# Reading a nanobody interface, one side chain at a time

The starting design is a 116-residue nanobody with no reliably predicted position on its target, a TrmB family transcriptional regulator from Enterobacterales.

Target sequence: MLNQNDMTKDASVVLACLTRLNWWSAGHLAELISMSEARCQFILTQLAMAGLVEEDREVNKFRRC

Starting nanobody: QLQLVESGGGLVQAGGSMRLSCAASGSVSNYMMGWHRQAPGKQRELVAAIVSGEIKYDDSVKGRFTISRDNTKNTVYLQMNSLKVEDTAVYYCARTDISRPDERYWGQGTQVTVSS

Computed backbone of the complex, before any changes:
Amino acid sequence: MLNQNDMTKDASVVLACLTRLNWWSAGHLAELISMSEARCQFILTQLAMAGLVEEDREVNKFRRC
Amino acid sequence: QLQLVESGGGLVQAGGSMRLSCAASGSVSNYMMGWHRQAPGKQRELVAAIVSGEIKYDDSVKGRFTISRDNTKNTVYLQMNSLKVEDTAVYYCARTDISRPDERYWGQGTQVTVSS
């Protein structure tokens, strides 16, 4: 189980990889930064709840707000 | 075409230090710059990356390795301290355009061998 500092750093890295112009699946982003898909999906969901990331549920993809 | 050339690898005793360099023929700013490694019989894995001022390290190297970037020299570095035998691998530099993630360039790699 990861501590809070590790989760915060991972979230910052995920955000740094997102732009307003490109939509990413959790799987592709996870591969890019060597993170498990489950962890990346969790982070993307948390960022979307925080209003920093937009989710397109139709295609299960994410971009920066 | 963009060229990435790694240097600085070699043989080092466990507990030692080594600094790798990756010289790019083009800009390294505004890209994801990373170091990957591939040990014999294993898949290539991300070791460290810089993207938009954020840094990601693989858990196995946290506290021992430091990635840095000199944008004026188009060069990325990996300072490796407290080296372990399991760090033995070919180390590759990569540049990724995060707006076009399929556009990733790789160097030819530099061998790092850590002896016990």

All structures and binding changes here are computed predictions, not measurements. Residues are numbered sequentially along each chain, without an antibody numbering scheme. CDR1, CDR2 and CDR3 are the nanobody's variable loops.

## Candidate 1: K56E

Does K56E make the binder–target association less stable?

Result: Yes, it is predicted to be less stable than with the starting design. The change turns a positive CDR2 side chain negative, but neither version docks reliably, so no contact explains the loss.

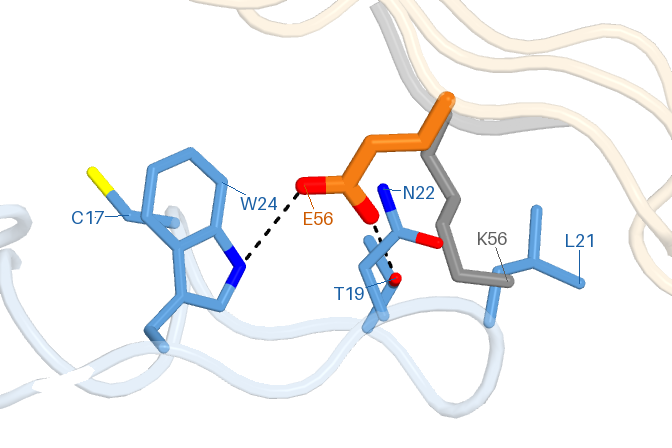
K56E, with the old binder laid onto the new pose: old side chain gray, new one orange, and target Cys17, Thr19, Leu21, Asn22 and Trp24 blue. Throughout, dashed lines are the polar contacts of just the one model drawn; the text counts only contacts that most of the models share.

## Candidate 2: E54F

Gain, loss or no change from E54F?

Result: A predicted loss. An aromatic ring replaces an acid in CDR2. With the binder's placement still uncertain, the cause stays open.

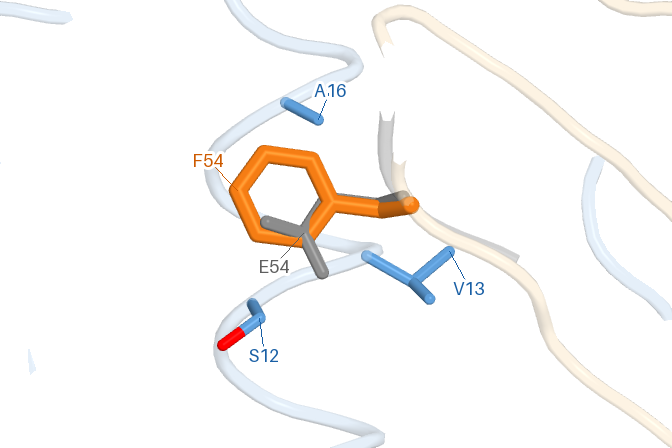
E54F with target Ser12, Val13 and Ala16.

## Candidate 3: T96A

Is T96A expected to enhance or reduce affinity?

Result: It is expected to reduce it. Alanine strips a hydroxyl and a methyl group from this CDR3 position, though no trustworthy structure shows whether either matters.

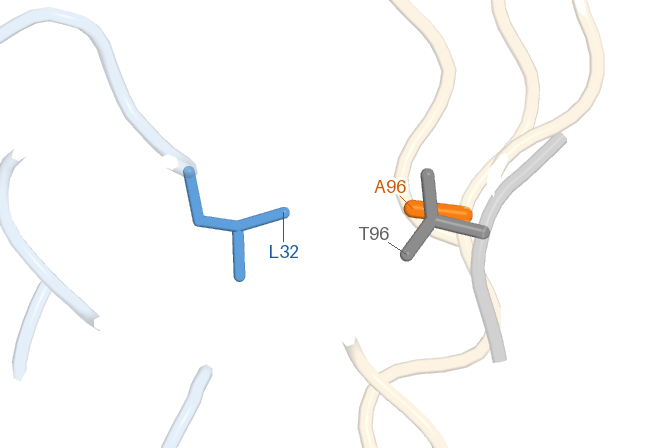
T96A with target Leu32.

## Candidate 4: R104W

What is your call on R104W: keep, cut or indifferent?

Result: Cut; predicted binding worsens. CDR3 trades a flexible, positive side chain for a broad ring, and the binder remains without a settled position.

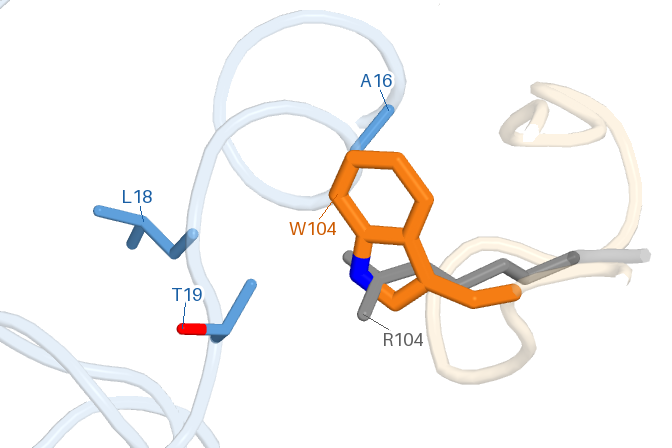
R104W, with the old binder laid onto the new pose, and target Ala16, Leu18 and Thr19.

## Candidate 5: V51S

Do you think V51S leaves the target bound more firmly than the running best does?

Result: No, less firmly in the prediction. Serine makes this CDR2 position smaller and more polar, but there are no dependable contacts to interpret.

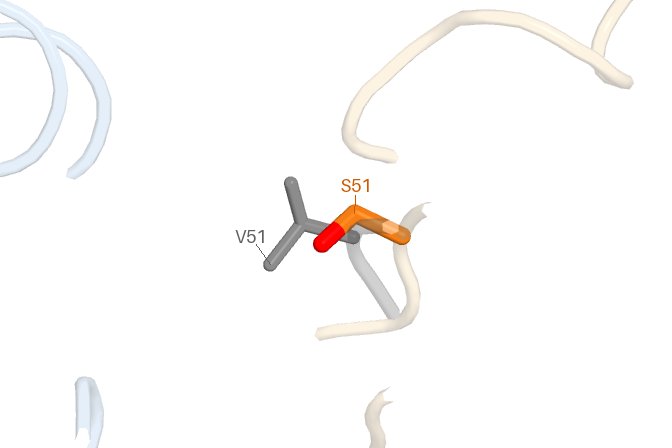
V51S, with the old binder laid onto the new pose and no target residue close enough to draw.

## Candidate 6: V51L

How should V51L rank against the running best in binding the target?

Result: Below it, as modelled. Leucine stays hydrophobic and adds bulk, again without clear docking. Since serine also loses, valine's size or branching may suit this position.

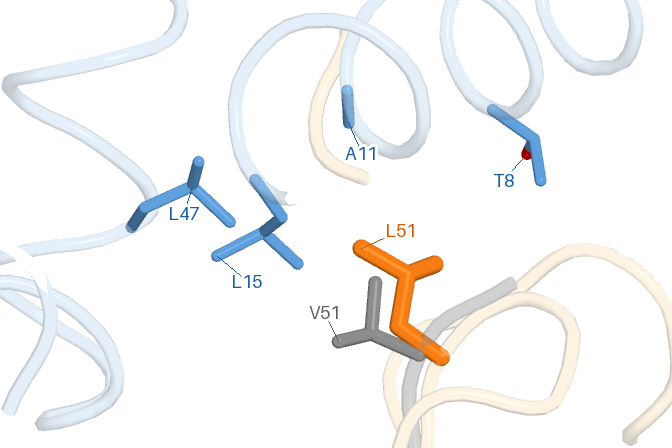
V51L, with the old binder laid onto the new pose, and target Thr8, Ala11, Leu15 and Leu47.

## Candidate 7: K56F

Does K56F make the association less stable?

Result: Yes, predicted stability falls. Both an acid and an aromatic ring do worse than lysine at this CDR2 position. Its charge or flexible reach may be useful, although the structures are too uncertain to tell.

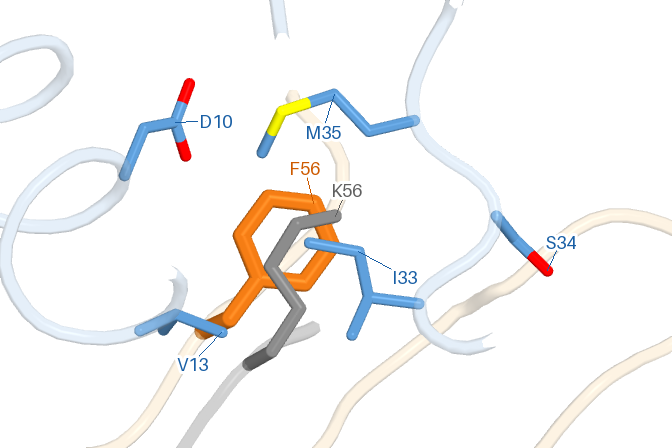
K56F with target Asp10, Val13, Ile33, Ser34 and Met35.

## Candidate 8: I55V

Gain, loss or no change from I55V?

Result: Essentially no predicted change. In CDR2, the new Val55 only grazes target Val13, which suggests a peripheral role. The starting design remains the running best.

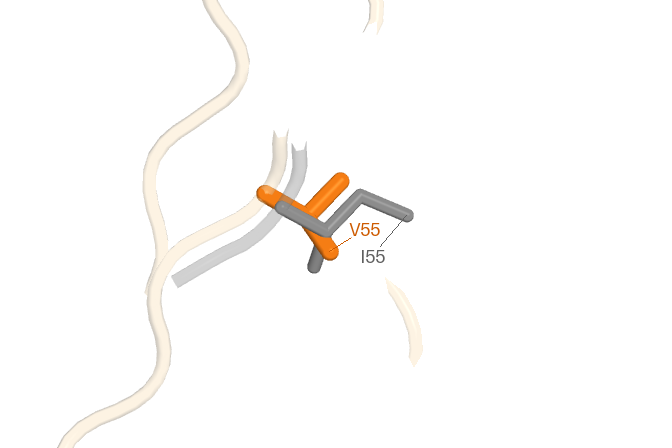
I55V, with no target residue close enough to draw.

## Candidate 9: I98L

Should we expect I98L to enhance or reduce affinity?

Result: It is expected to enhance it. Where the Ile98 design has no clear placement, Leu98 in CDR3 rests against target Cys17 and Trp24. These two side chains are isomers, so the benefit probably comes from shape: branching farther from the backbone may fit better against the sulfur and the indole ring. I98L is carried forward.

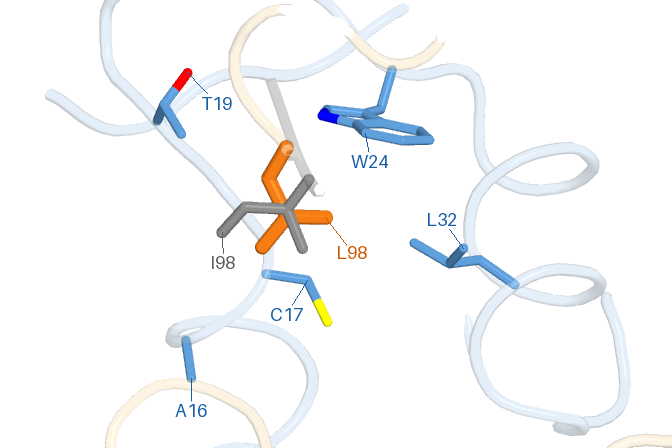
I98L with target Ala16, Cys17, Thr19, Trp24 and Leu32.

## Candidate 10: E54R

Keep, cut or indifferent: where do you put E54R?

Result: Cut; modelled binding worsens. Glu54 in CDR2 lies along a target helix at Ser12, Val13 and Ala16, whereas the arginine variant cannot be placed reliably. None of those partners is charged, so arginine's length may matter as much as its charge.

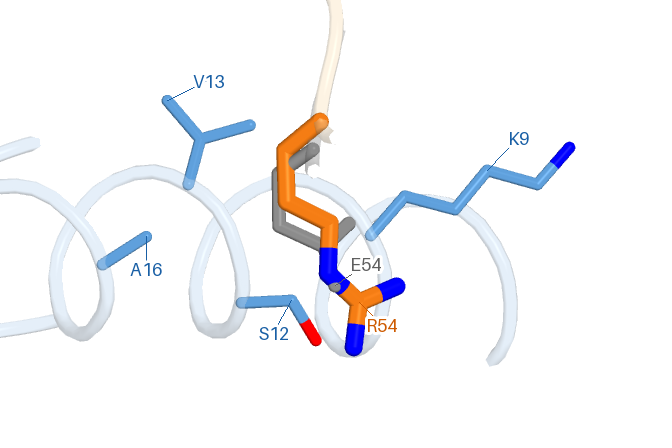
E54R with target Lys9, Ser12, Val13 and Ala16.

## Candidate 11: M32F

Would you say M32F holds the target more firmly than the running best does?

Result: Yes, far more firmly by prediction. Met32 in CDR1 contacts only target Leu32, while Phe32 also reaches target Cys17 and Ile33. The rigid ring plausibly fills a hydrophobic patch between two helices. Elsewhere, binder Arg104 gains a salt bridge to target Glu31, and binder Val51 loses contact with target Cys17. M32F joins I98L in the running best.

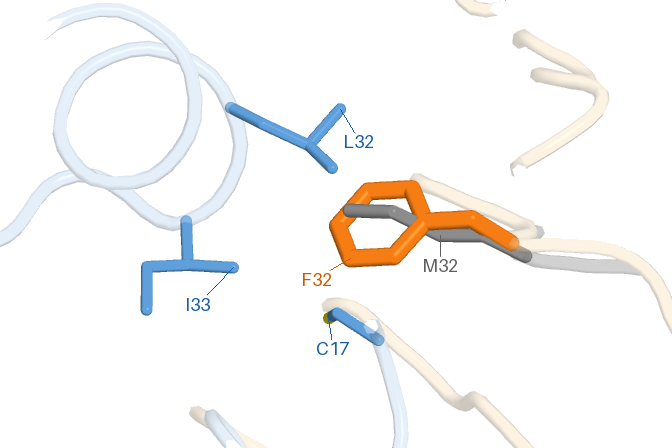
M32F with target Cys17, Leu32 and Ile33.

## Candidate 12: I55F

Where should I55F rank against the running best?

Result: Below it in predicted binding. Like isoleucine, phenylalanine at this CDR2 position merely brushes target Val13. Meanwhile binder Lys56 loses its packing against that valine, and binder Arg104 loses its salt bridge. The added bulk seems to disturb other contacts while offering little itself.

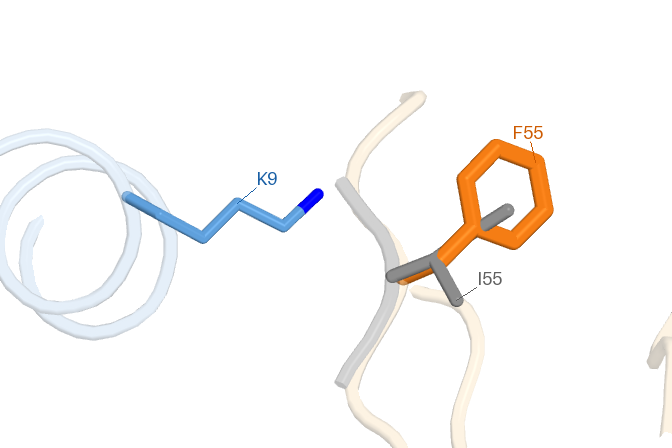
I55F with target Lys9.

## Candidate 13: F32Y

Does F32Y make the association less stable?

Result: Yes, it is predicted to be far less stable. Binder Tyr32 still packs against target Leu32 and adds a hydrogen bond to its backbone, but gives up target Cys17 and Ile33. The salt bridge from binder Arg104 also disappears. Accommodating the hydroxyl probably shifts the ring off its patch, at a cost the hydrogen bond does not repay.

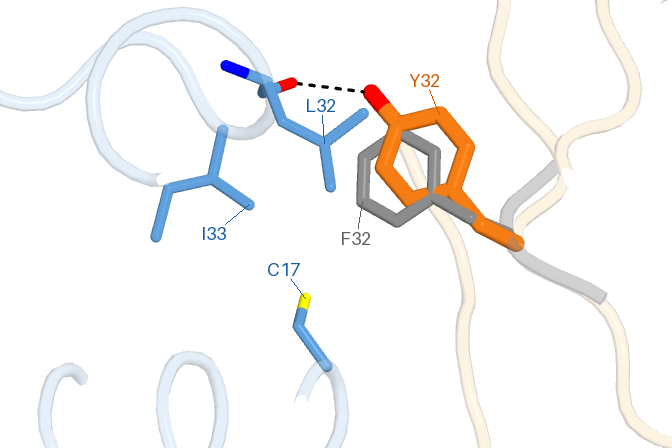
F32Y with target Cys17, Leu32 and Ile33.

## Candidate 14: F32V

Gain, loss or no change from F32V?

Result: A large predicted loss. The binder no longer docks convincingly. Valine is hydrophobic but probably too short to span target Cys17, Leu32 and Ile33 as the ring does.

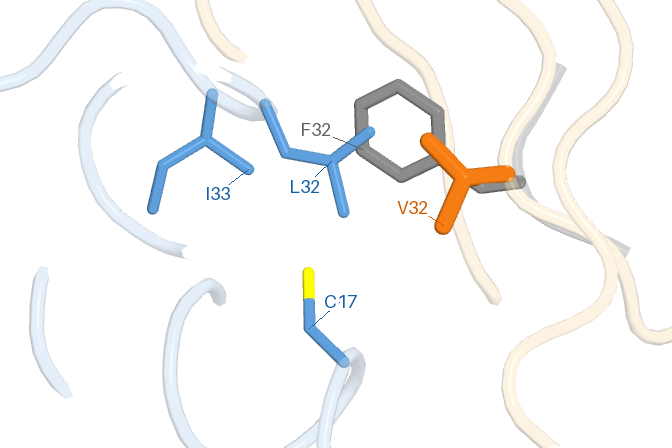
F32V with target Cys17, Leu32 and Ile33.

## Candidate 15: L98D

Is L98D expected to raise or lower affinity?

Result: It is expected to lower it sharply. Binder Leu98 sits against target Cys17 and Trp24, and with aspartate the whole arrangement becomes uncertain. A carboxylate there would likely have to shed water with no opposite charge to compensate.

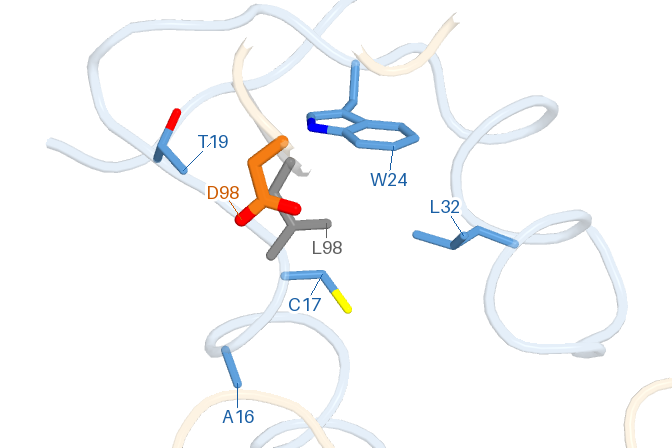
L98D, laid onto the earlier design's pose, with target Ala16, Cys17, Thr19, Trp24 and Leu32.

## Candidate 16: S99D

What is your call on S99D: keep, cut or indifferent?

Result: Keep; predicted binding improves. Ser99 in CDR3 only skims target loop residues Thr19, Leu21 and Asn22. Aspartate forms a hydrogen bond with that Thr19 and packs against both it and Leu21. Its longer polar reach apparently outweighs the loss of a hydrogen bond from the binder's Leu98 backbone to target Asn22. S99D is carried forward.

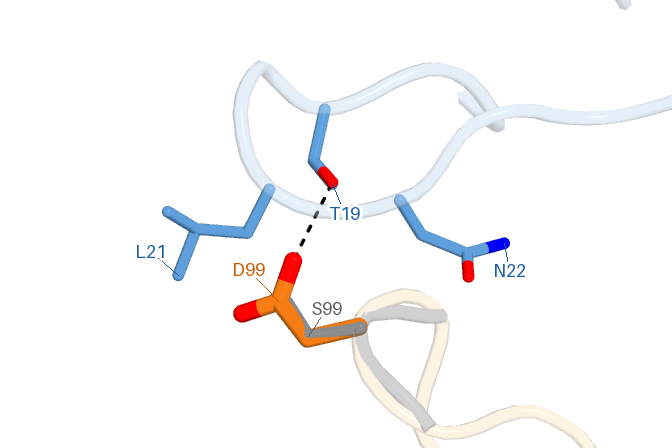
S99D with target Thr19, Leu21 and Asn22.

## Candidate 17: F32L

Do you think F32L grips the target more firmly than the running best does?

Result: No, far less firmly as modelled. The binder's new leucine touches target Leu32 but misses Cys17 and Ile33. Binder Asp58 gains a hydrogen bond to target Ser34, while binder Lys56 loses one to the backbone of target Ile33. Hydrophobicity without the ring's breadth again appears insufficient.

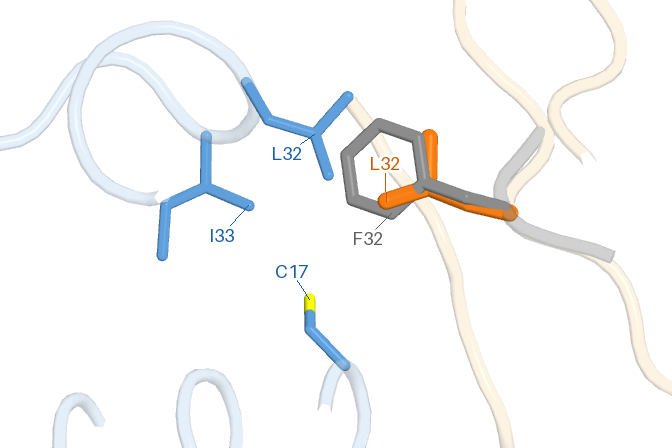
F32L with target Cys17, Leu32 and Ile33.

## Candidate 18: R104L

How should R104L rank against the running best?

Result: Below it in computed binding. Arg104 in CDR3 pairs with target Glu31, whereas leucine finds no lasting contact. Losing the positive charge is the likely cost, which also fits the earlier outcome with tryptophan.

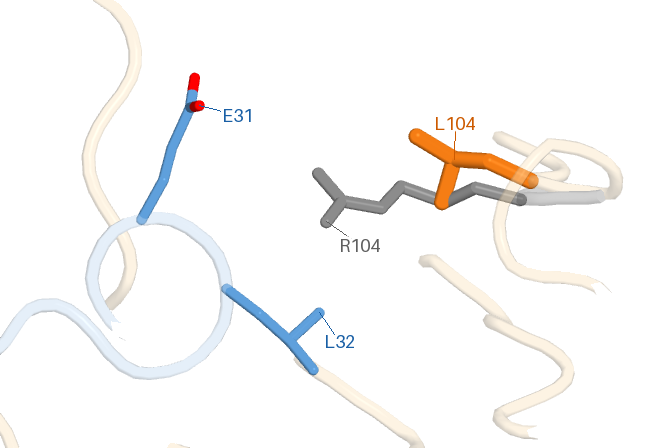
R104L with target Glu31 and Leu32.

## Candidate 19: L98K

Does L98K make the association less stable?

Result: Yes, predicted stability drops steeply. Leucine's fit against target Cys17 and Trp24 gives way to an uncertain placement. Both charges fare badly here, suggesting that this spot needs a nonpolar side chain.

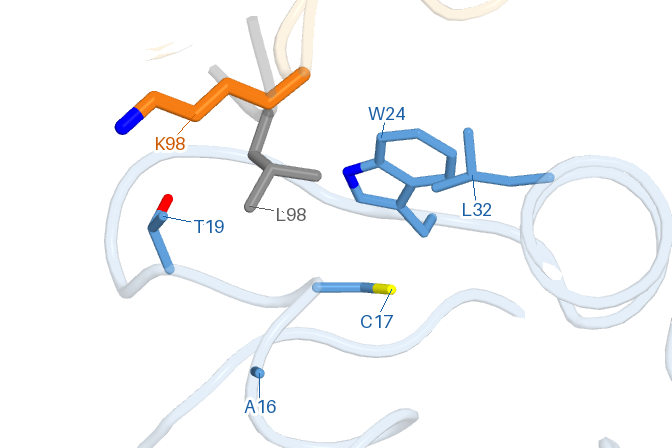
L98K with target Ala16, Cys17, Thr19, Trp24 and Leu32.

## What this target wants from a binder

The best design overall is M32F/I98L/S99D. It is predicted to bind far better than the start, through a confidently modelled interface.

Final nanobody: QLQLVESGGGLVQAGGSMRLSCAASGSVSNYFMGWHRQAPGKQRELVAAIVSGEIKYDDSVKGRFTISRDNTKNTVYLQMNSLKVEDTAVYYCARTDLDRPDERYWGQGTQVTVSS

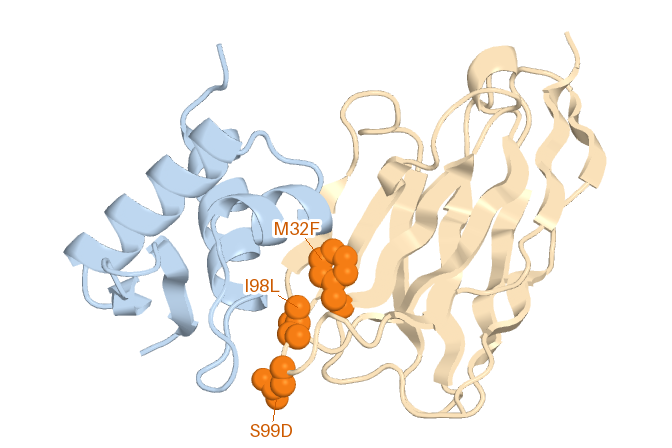
The final complex, with the target pale blue, the binder pale orange and the M32F/I98L/S99D side chains as orange spheres.

The predictions favor a hydrophobic center of precise shape: binder Phe32 against target Cys17, Leu32 and Ile33, and binder Leu98 against target Cys17 and Trp24. Around it, they favor polar groups with specific partners, with binder Asp99 bonding to target Thr19 and binder Arg104 pairing with target Glu31.

In CDR2, the favored residues are compact Val51 against target Ala16 and Cys17, Glu54 along the same helix, and Lys56, which lies against target Val13 and Ile33 and bonds to the latter's backbone. Thr96 in CDR3 meets target Leu32. The evidence at binder positions 51, 56 and 96 is thinner, because their alternatives appear only in designs of uncertain placement. Binder Pro101 contacts target Asn22, Trp24 and His28, and framework Leu46 contacts target Ile33 and Ser34, but neither is varied.

The predictions disfavor aliphatic side chains or a ring hydroxyl at binder position 32, either charge at 98, extra bulk at 54 or 55, and a hydrophobic replacement at 104. Above all, they favor matching each side chain to its immediate surroundings: aspartate helps at binder position 99, where it finds a hydrogen bond partner, and is very costly one residue earlier, where the target offers a nonpolar surface.